# Tuning a nanobody against a Streptomyces oxidoreductase domain

The target is an oxidoreductase C-terminal domain-containing protein from Streptomyces, or possibly one domain of it.

Target sequence: MVLDRAVLGEAQIAGLGRDHDRTTVLGDPATDAFSVLRFKNGRLTCVESVNAPGDHIAARRVLASGNTPGPAEAAEDGFSLRDWAAHTT

Starting nanobody sequence: EVQLVESGGGLVQAGGSLRLFCAASGFLLDDAIVAWLRQAPGKRREWVALILSGDFATYADSVKDRFTISRDNAKNTVSLQMNSLKPEDTAIYFCARYHEYGTRLWGQGTQVTVSS

The predicted pose of the binder on its target:
């Protein structure tokens, strides 16, 4: 039996982040809204989001399309996963 | 009643090490996202380490390669190993447990003071 994580209000996860070599945090965990992007070999593989439903929706879209940002783009000041999704999917 | 309690802080000389612990009571940490945050007097609170689902960790640039976050679900704790400490690491350290919609639980904090 798999426990229902919705009972605990856990982060929303898009993709399969079984391994990674780079991460980028969007937003600020010192507040209550952020996402963590996980990359392997320059490719986005997983996004975990806390109080960031726009990022979660964008993550599902870019992962499905394959038009994902790389670590360099994601690390730039002002990067928005939502903007990326809007221009590439 | 649910609580997070930080411990392990203290006074240490620059270059030294400390290990902080974050113990949960009244609930299980399981695979929740947990952060270590810190706040120095007169400064904004900042995140230093996150432990994600699957026990993957990520760090702020200022502490990368010096700090290690880990989870021990048997003890219902998250810990922060802090090596090569610098005076700039002096702060009150808090652990925070996140929910999907941003509600957070954190404790009273534990003081870390790094002397030169």
């Amino acid at each position: 039996m798999v426990l229902d994580r919705a009972v605990l209000g856990e982060a929303q996860i898009a993709g399969l982040g079984r391994d990674h070599d780079r991460t980028t945090v969007l937003g600020d965990p010192a507040t209550d809204a952020f996402s963590v992007l996980r990359f392997k070999n320059g490719r986005l593989t997983c996004v975990e989001s806390v109080n960031a439903p726009g990022d979660h929706i964008a993550a599902r879209r870019v992962l499905a399309s394959g038009n994902t940002p790389g670590p360099a783009e994601a690390a730039e000041d002002g990067f928005s996963l939502r903007d990326w999704a809007a221009h590439t999917t | 009643e649910v609580q997070l309690v930080e411990s392990g802080g203290g006074l240490v000389q620059a270059g030294g090490s400390l290990r902080l612990f974050c113990a949960a009571s009244g609930f299980l940490l399981d695979d929740a996202i947990v952060a270590w945050l810190r706040q120095a007097p007169g400064k904004r609170r900042e995140w230093v380490a996150l432990i994600l689902s699957g026990d993957f960790a990520t760090y702020a640039d200022s502490v990368k390669d010096r700090f290690t976050i880990s989870r021990d679900n048997a003890k219902n704790t998250v810990s922060l190993q802090m090596n090569s400490l610098k005076p700039e690491d002096t702060a009150i350290y808090f652990c925070a447990r996140y929910h999907e919609y941003g509600t957070r639980l954190w404790g009273q904090g534990t003081q870390v003071t790094v002397s030169s």

Every structure here, and every gain, loss or tie in binding, is a computational estimate rather than a measurement.

## Around the three CDR loops

First comes Asp31 to Tyr in the binder's CDR1 (numbering runs sequentially along each chain). The aspartate only grazes target Arg5. Predicted binding is unaffected, so the starting design remains the incumbent, the best so far. The tyrosine just brushes target Glu10, and binder Leu52 gains a contact with target Glu48. Position 31 seems too peripheral to matter much.

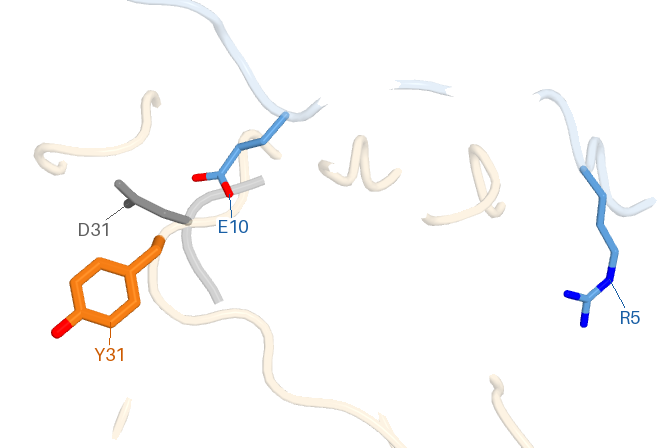
Asp31 to Tyr near target Arg5 and Glu10, with the old side chain gray, the new one orange and target residues blue. Here and below, any dashes link polar atoms that lie close in one sampled model; some don't hold up in repeat predictions, and the text doesn't count them.

Arg104 to Leu replaces a CDR3 residue that hydrogen-bonds to the backbone of target Pro29 and Ala30. The model places this variant below the incumbent. Leucine hardly reaches Pro29, and binder Glu100 also loses hold of target Gln12. The likely problem is that a hydrocarbon side chain cannot hydrogen-bond to the target's backbone.

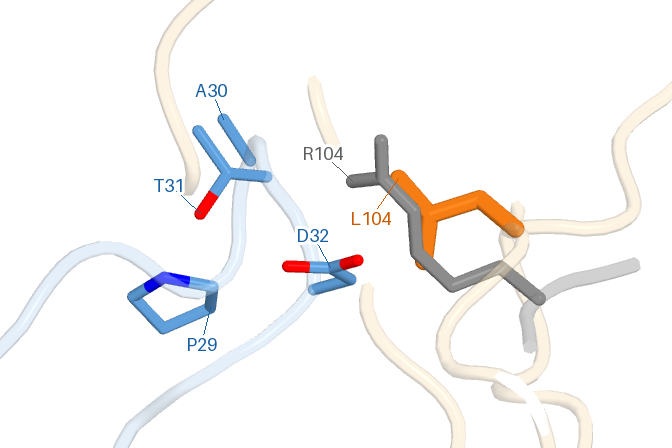
Arg104 to Leu beside target Pro29, Ala30, Thr31 and Asp32.

In CDR2, Phe56 to Met swaps out a ring lying against target Gly17 through His20, plus Arg38. Computed binding comes out about equal to the incumbent's. Methionine keeps only His20 and Arg38, and binder Glu100 loses its hydrogen bond to target Gln12. The ring's broader footprint apparently adds little.

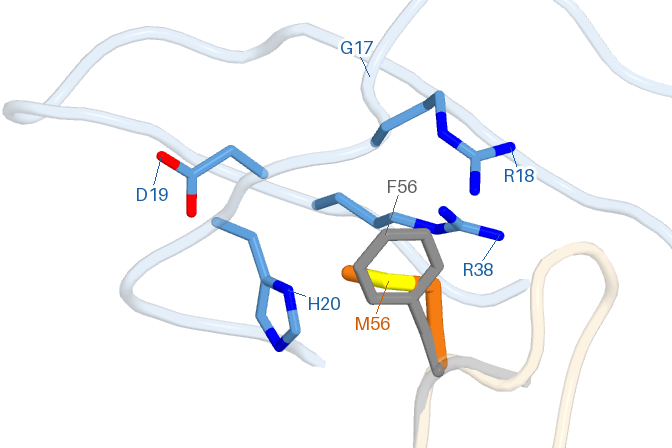
Phe56 to Met with target Gly17 through His20 and Arg38.

Glu100 to Gln removes a charge from CDR3. The glutamate pairs its backbone with those of target Gly9 and Asn51, and both touches and hydrogen-bonds to Gln12. The prediction is no gain, no loss. Glutamine retains just the Gly9 bond, suggesting that neither the charge nor the Gln12 contact is essential.

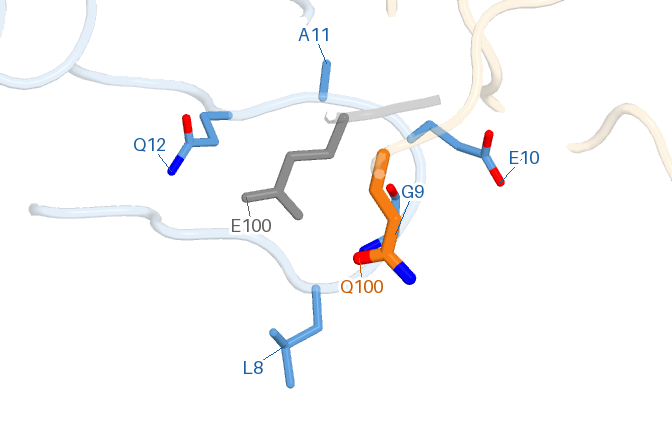
Glu100 to Gln along target Leu8 through Gln12.

## The Pro29–Phe34 patch and the Gly9–Gln12 stretch

Next is Leu50 to Arg, at a CDR2 position nestled against target Pro29 and Phe34. Predicted binding is sharply diminished. The model finds no reliable way to seat this variant, so its contacts are unknown. A long, charged side chain plausibly cannot be buried against those two nonpolar rings.

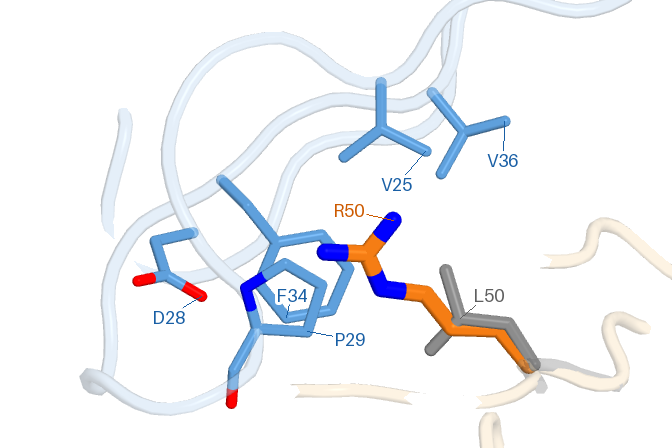
Leu50 to Arg, laid onto the earlier design's pose, with target Val25, Asp28, Pro29, Phe34 and Val36.

Glu100 to Ala trims the CDR3 side chain that reaches target Gln12 down to a methyl group. This variant ranks above the incumbent in the model and takes its place. Alanine rests on target Ala11 and makes backbone hydrogen bonds with Glu10 and Asn51. Binder Tyr101 now touches and hydrogen-bonds to target Gln12, while binder Ala57 gains a backbone bond to target His20. Since glutamine changed little, smaller size probably matters more than losing the charge, perhaps by letting the loop settle against the target.

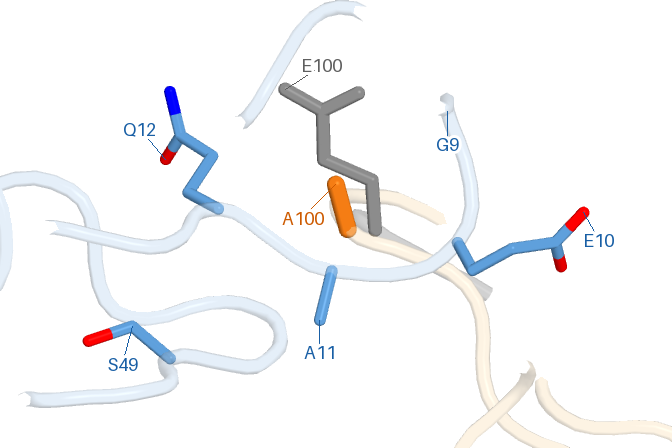
Glu100 to Ala with target Gly9 through Gln12 and Ser49.

Tyr98 to Lys removes a CDR3 ring that sits on target Pro29, Phe34 and Val50 and hydrogen-bonds to the Pro29 backbone. Computed binding comes out far weaker than the incumbent's. The nanobody adopts a different pose, with lysine touching target Ala11 and bonding to its backbone. The tyrosine likely anchors the original pose by covering the nonpolar patch while also supplying a hydrogen bond.

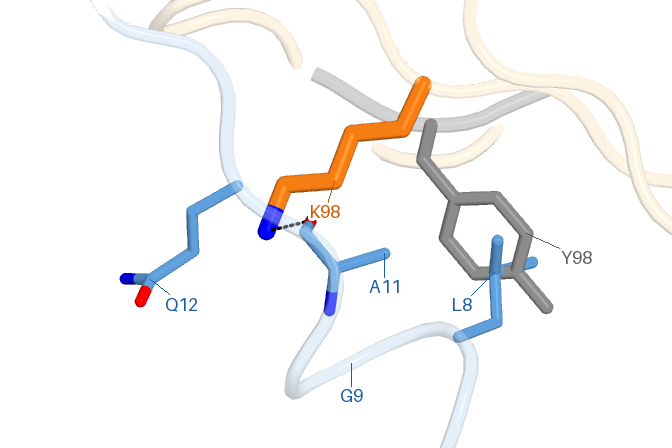
Tyr98 to Lys, with the old binder laid onto the new pose, near target Leu8, Gly9, Ala11 and Gln12.

## The His20 and Gln12 flanks

Phe56 to Gly deletes the CDR2 side chain that, in the incumbent, leans on target Arg18, Asp19 and Arg38. This one is a keeper: it is predicted to bind better and becomes the incumbent, alongside Ala100. Glycine makes only glancing contact with target His20 and Arg38, so added contact cannot explain the gain. It may relieve crowding, or allow a backbone shape that other residues resist.

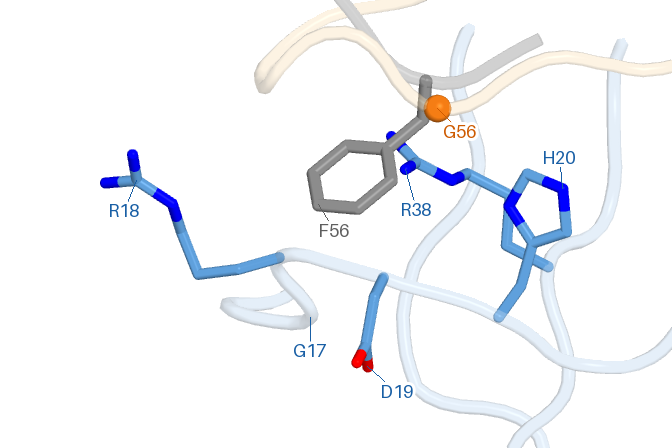
Phe56 to Gly with target Gly17 through His20 and Arg38.

Tyr101 to Trp enlarges a CDR3 ring that touches target Gln12 and Pro53 and hydrogen-bonds to Gln12. Modelled binding is essentially unchanged. Tryptophan keeps Pro53 but gives up Gln12, which again looks dispensable.

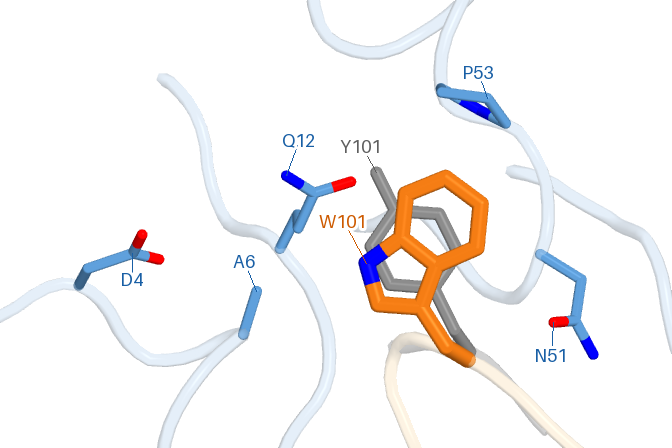
Tyr101 to Trp among target Asp4, Ala6, Gln12, Asn51 and Pro53.

Gly56 to Leu puts a branched side chain where the binder only skims target His20 and Arg38. The prediction falls far below the incumbent. Leucine presses against both residues, but binder Ala57 loses its backbone bond to His20. Binder Ile33 shifts from target Ala11 to Glu48, and binder Leu37 leaves target Ala30. The local fit seems to come at the expense of the wider interface.

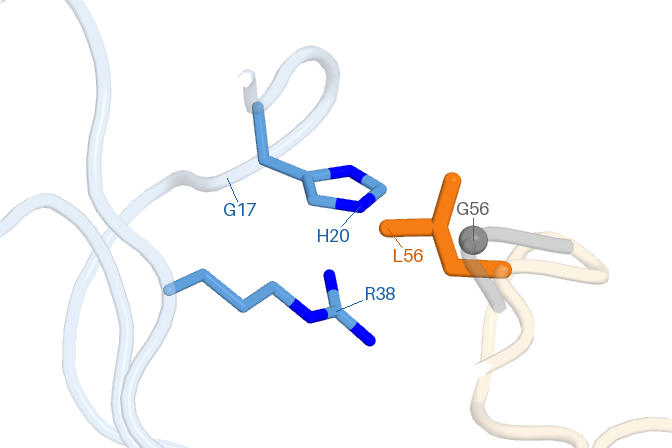
Gly56 to Leu beside target Gly17, His20 and Arg38.

Gly56 to Glu offers an acid to the same lightly touched pair, target His20 and Arg38. Predicted binding comes out much weaker than the incumbent's. Glutamate contacts both and hydrogen-bonds to His20, yet binder Ala57's backbone bond to His20 disappears again. That shared loss may contribute, though phenylalanine allowed the bond and still trailed glycine. Glycine's flexibility could matter as well as its size.

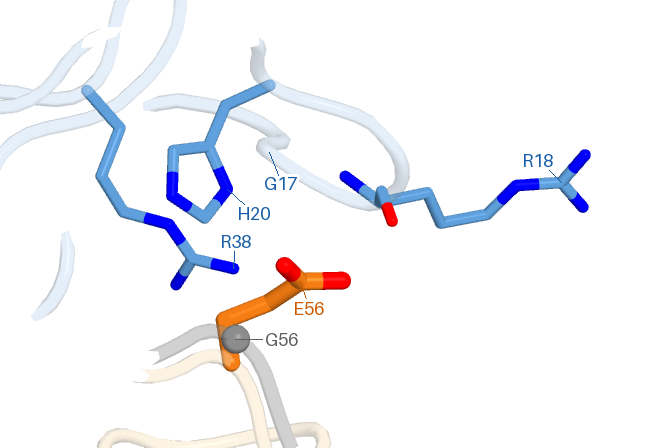
Gly56 to Glu with target Gly17, Arg18, His20 and Arg38.

Thr58 to Val replaces the hydroxyl of a CDR2 residue that touches and hydrogen-bonds to target Thr23. The model sees neither gain nor loss. The similarly shaped valine keeps the contact without the bond, so shape appears sufficient here.

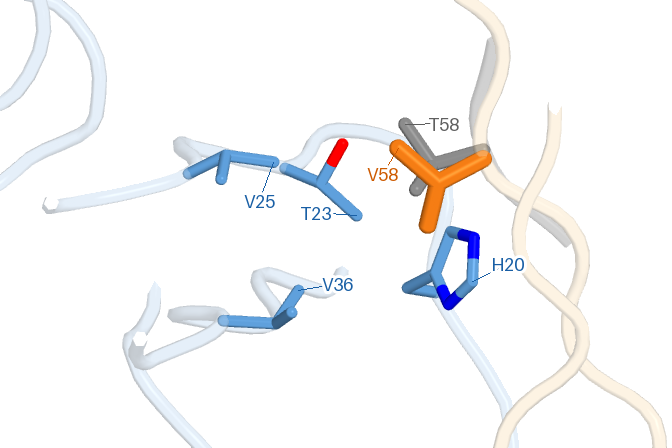
Thr58 to Val with target His20, Thr23, Val25 and Val36.

Tyr101 to Asn trades the ring on target Gln12 and Pro53 for a small amide. Computed binding is unaffected. Asparagine merely brushes target Asn51, and binder Gly102 loses its backbone bond to that residue. Binder Arg104 gives up its packing on target Ala30 and its salt bridge to Asp32, but gains a contact and backbone bond at Thr31. With three different residues tied, position 101 looks permissive.

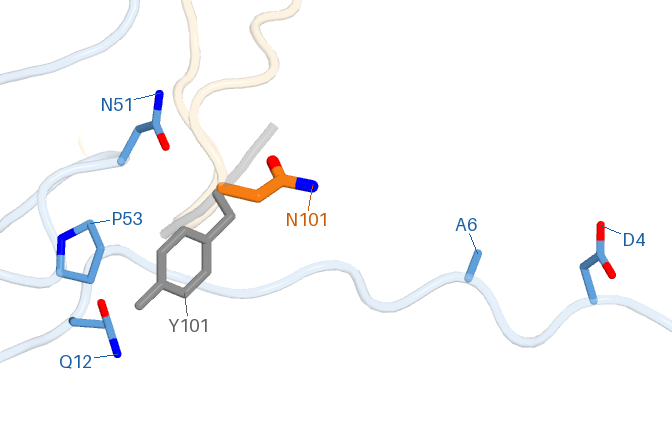
Tyr101 to Asn among target Asp4, Ala6, Gln12, Asn51 and Pro53.

Ala57 to Thr alters the CDR2 residue whose backbone hydrogen-bonds to target His20. The model puts it level with the incumbent. The bond survives, presumably because it does not involve the side chain.

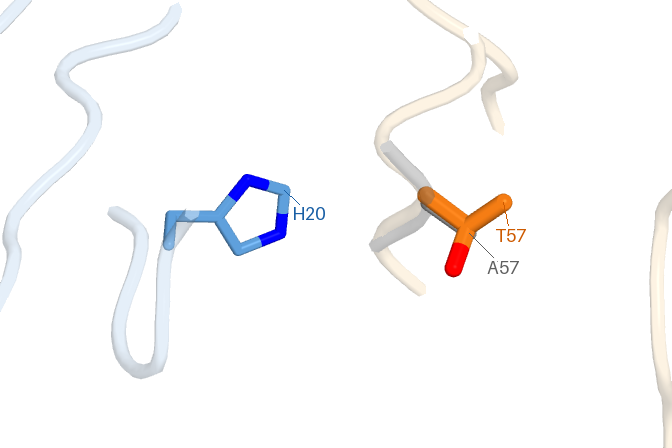
Ala57 to Thr next to target His20.

## CDR3 around Asp32 and Asn51

Arg104 to His replaces an arginine that now bonds to the backbone of target Pro29 and Ala30, lies against Ala30 and Asp32, and forms a salt bridge with Asp32. Predicted binding comes out about the same. Histidine instead hydrogen-bonds to the target's Asp32 backbone and to Asn51. Given leucine's earlier setback, hydrogen bonding seems more important here than a full positive charge.

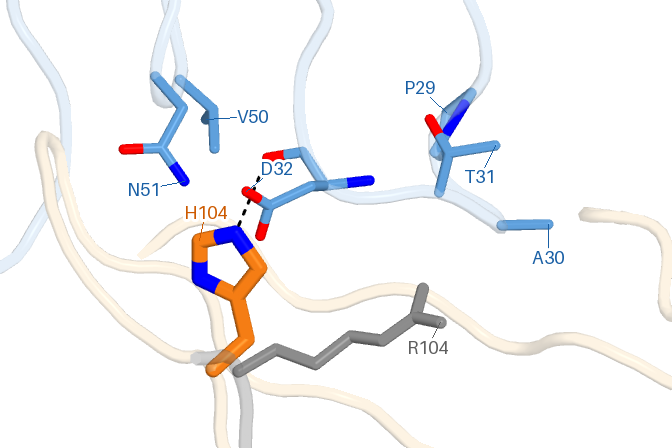
Arg104 to His with target Pro29 through Asp32, Val50 and Asn51.

His99 to Tyr changes a CDR3 residue in faint contact with target Gly9 through Ala11, Val50 and Asn51. The computed result is a tie, and the incumbent stays. Tyrosine skims only Val50 and Asn51. Binder Ala100 loses its backbone bond to target Glu10, and binder Arg104 its packing on target Ala30. The contacts do not explain why these losses cost so little.

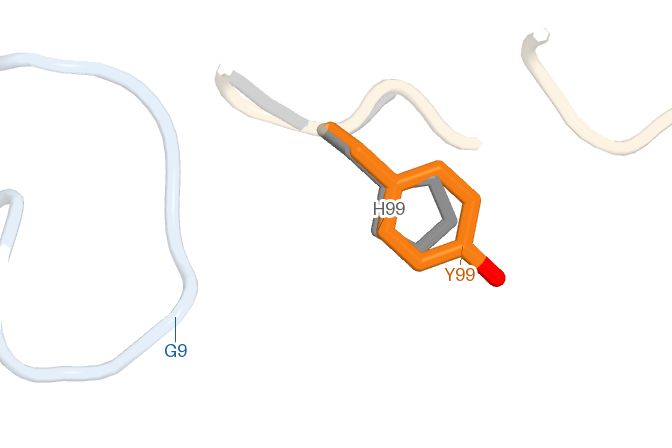
His99 to Tyr near target Gly9.

## What this target wants

The best design carries two mutations, Glu100 to Ala and Phe56 to Gly. It is predicted to bind far better than the starting nanobody, with a confidently modelled interface.

Final sequence: EVQLVESGGGLVQAGGSLRLFCAASGFLLDDAIVAWLRQAPGKRREWVALILSGDGATYADSVKDRFTISRDNAKNTVSLQMNSLKPEDTAIYFCARYHAYGTRLWGQGTQVTVSS

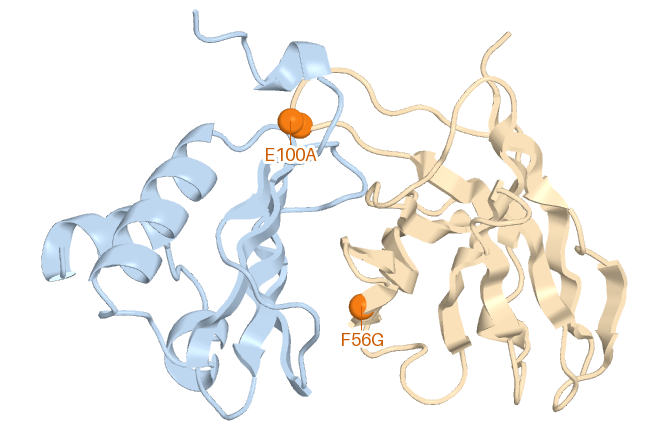
The final complex, with the target pale blue, the binder pale orange and side chains that differ from the start as orange spheres.

The predictions favor a nonpolar core over target Pro29 and Phe34, supplied by binder Leu50 and Tyr98. Avoid a long, positively charged side chain at either position. Binder Ile33, Leu37, Trp47 and Leu52 extend the packing, Ser53 hydrogen-bonds to target Arg38 and Glu48, and Arg97 bonds to the target Gly9 backbone, though none of these was varied.

Around that core, the predictions favor small residues and backbone hydrogen bonds. Alanine suits binder position 100, against target Ala11. Glycine suits position 56, beside target His20 and Arg38, where leucine and glutamate should be avoided despite their extra contacts. Position 104 does best with a hydrogen-bonding side chain, such as arginine or histidine, rather than leucine. Binder positions 31, 57, 58, 99 and 101 tolerate the substitutions tried, with no predicted gain.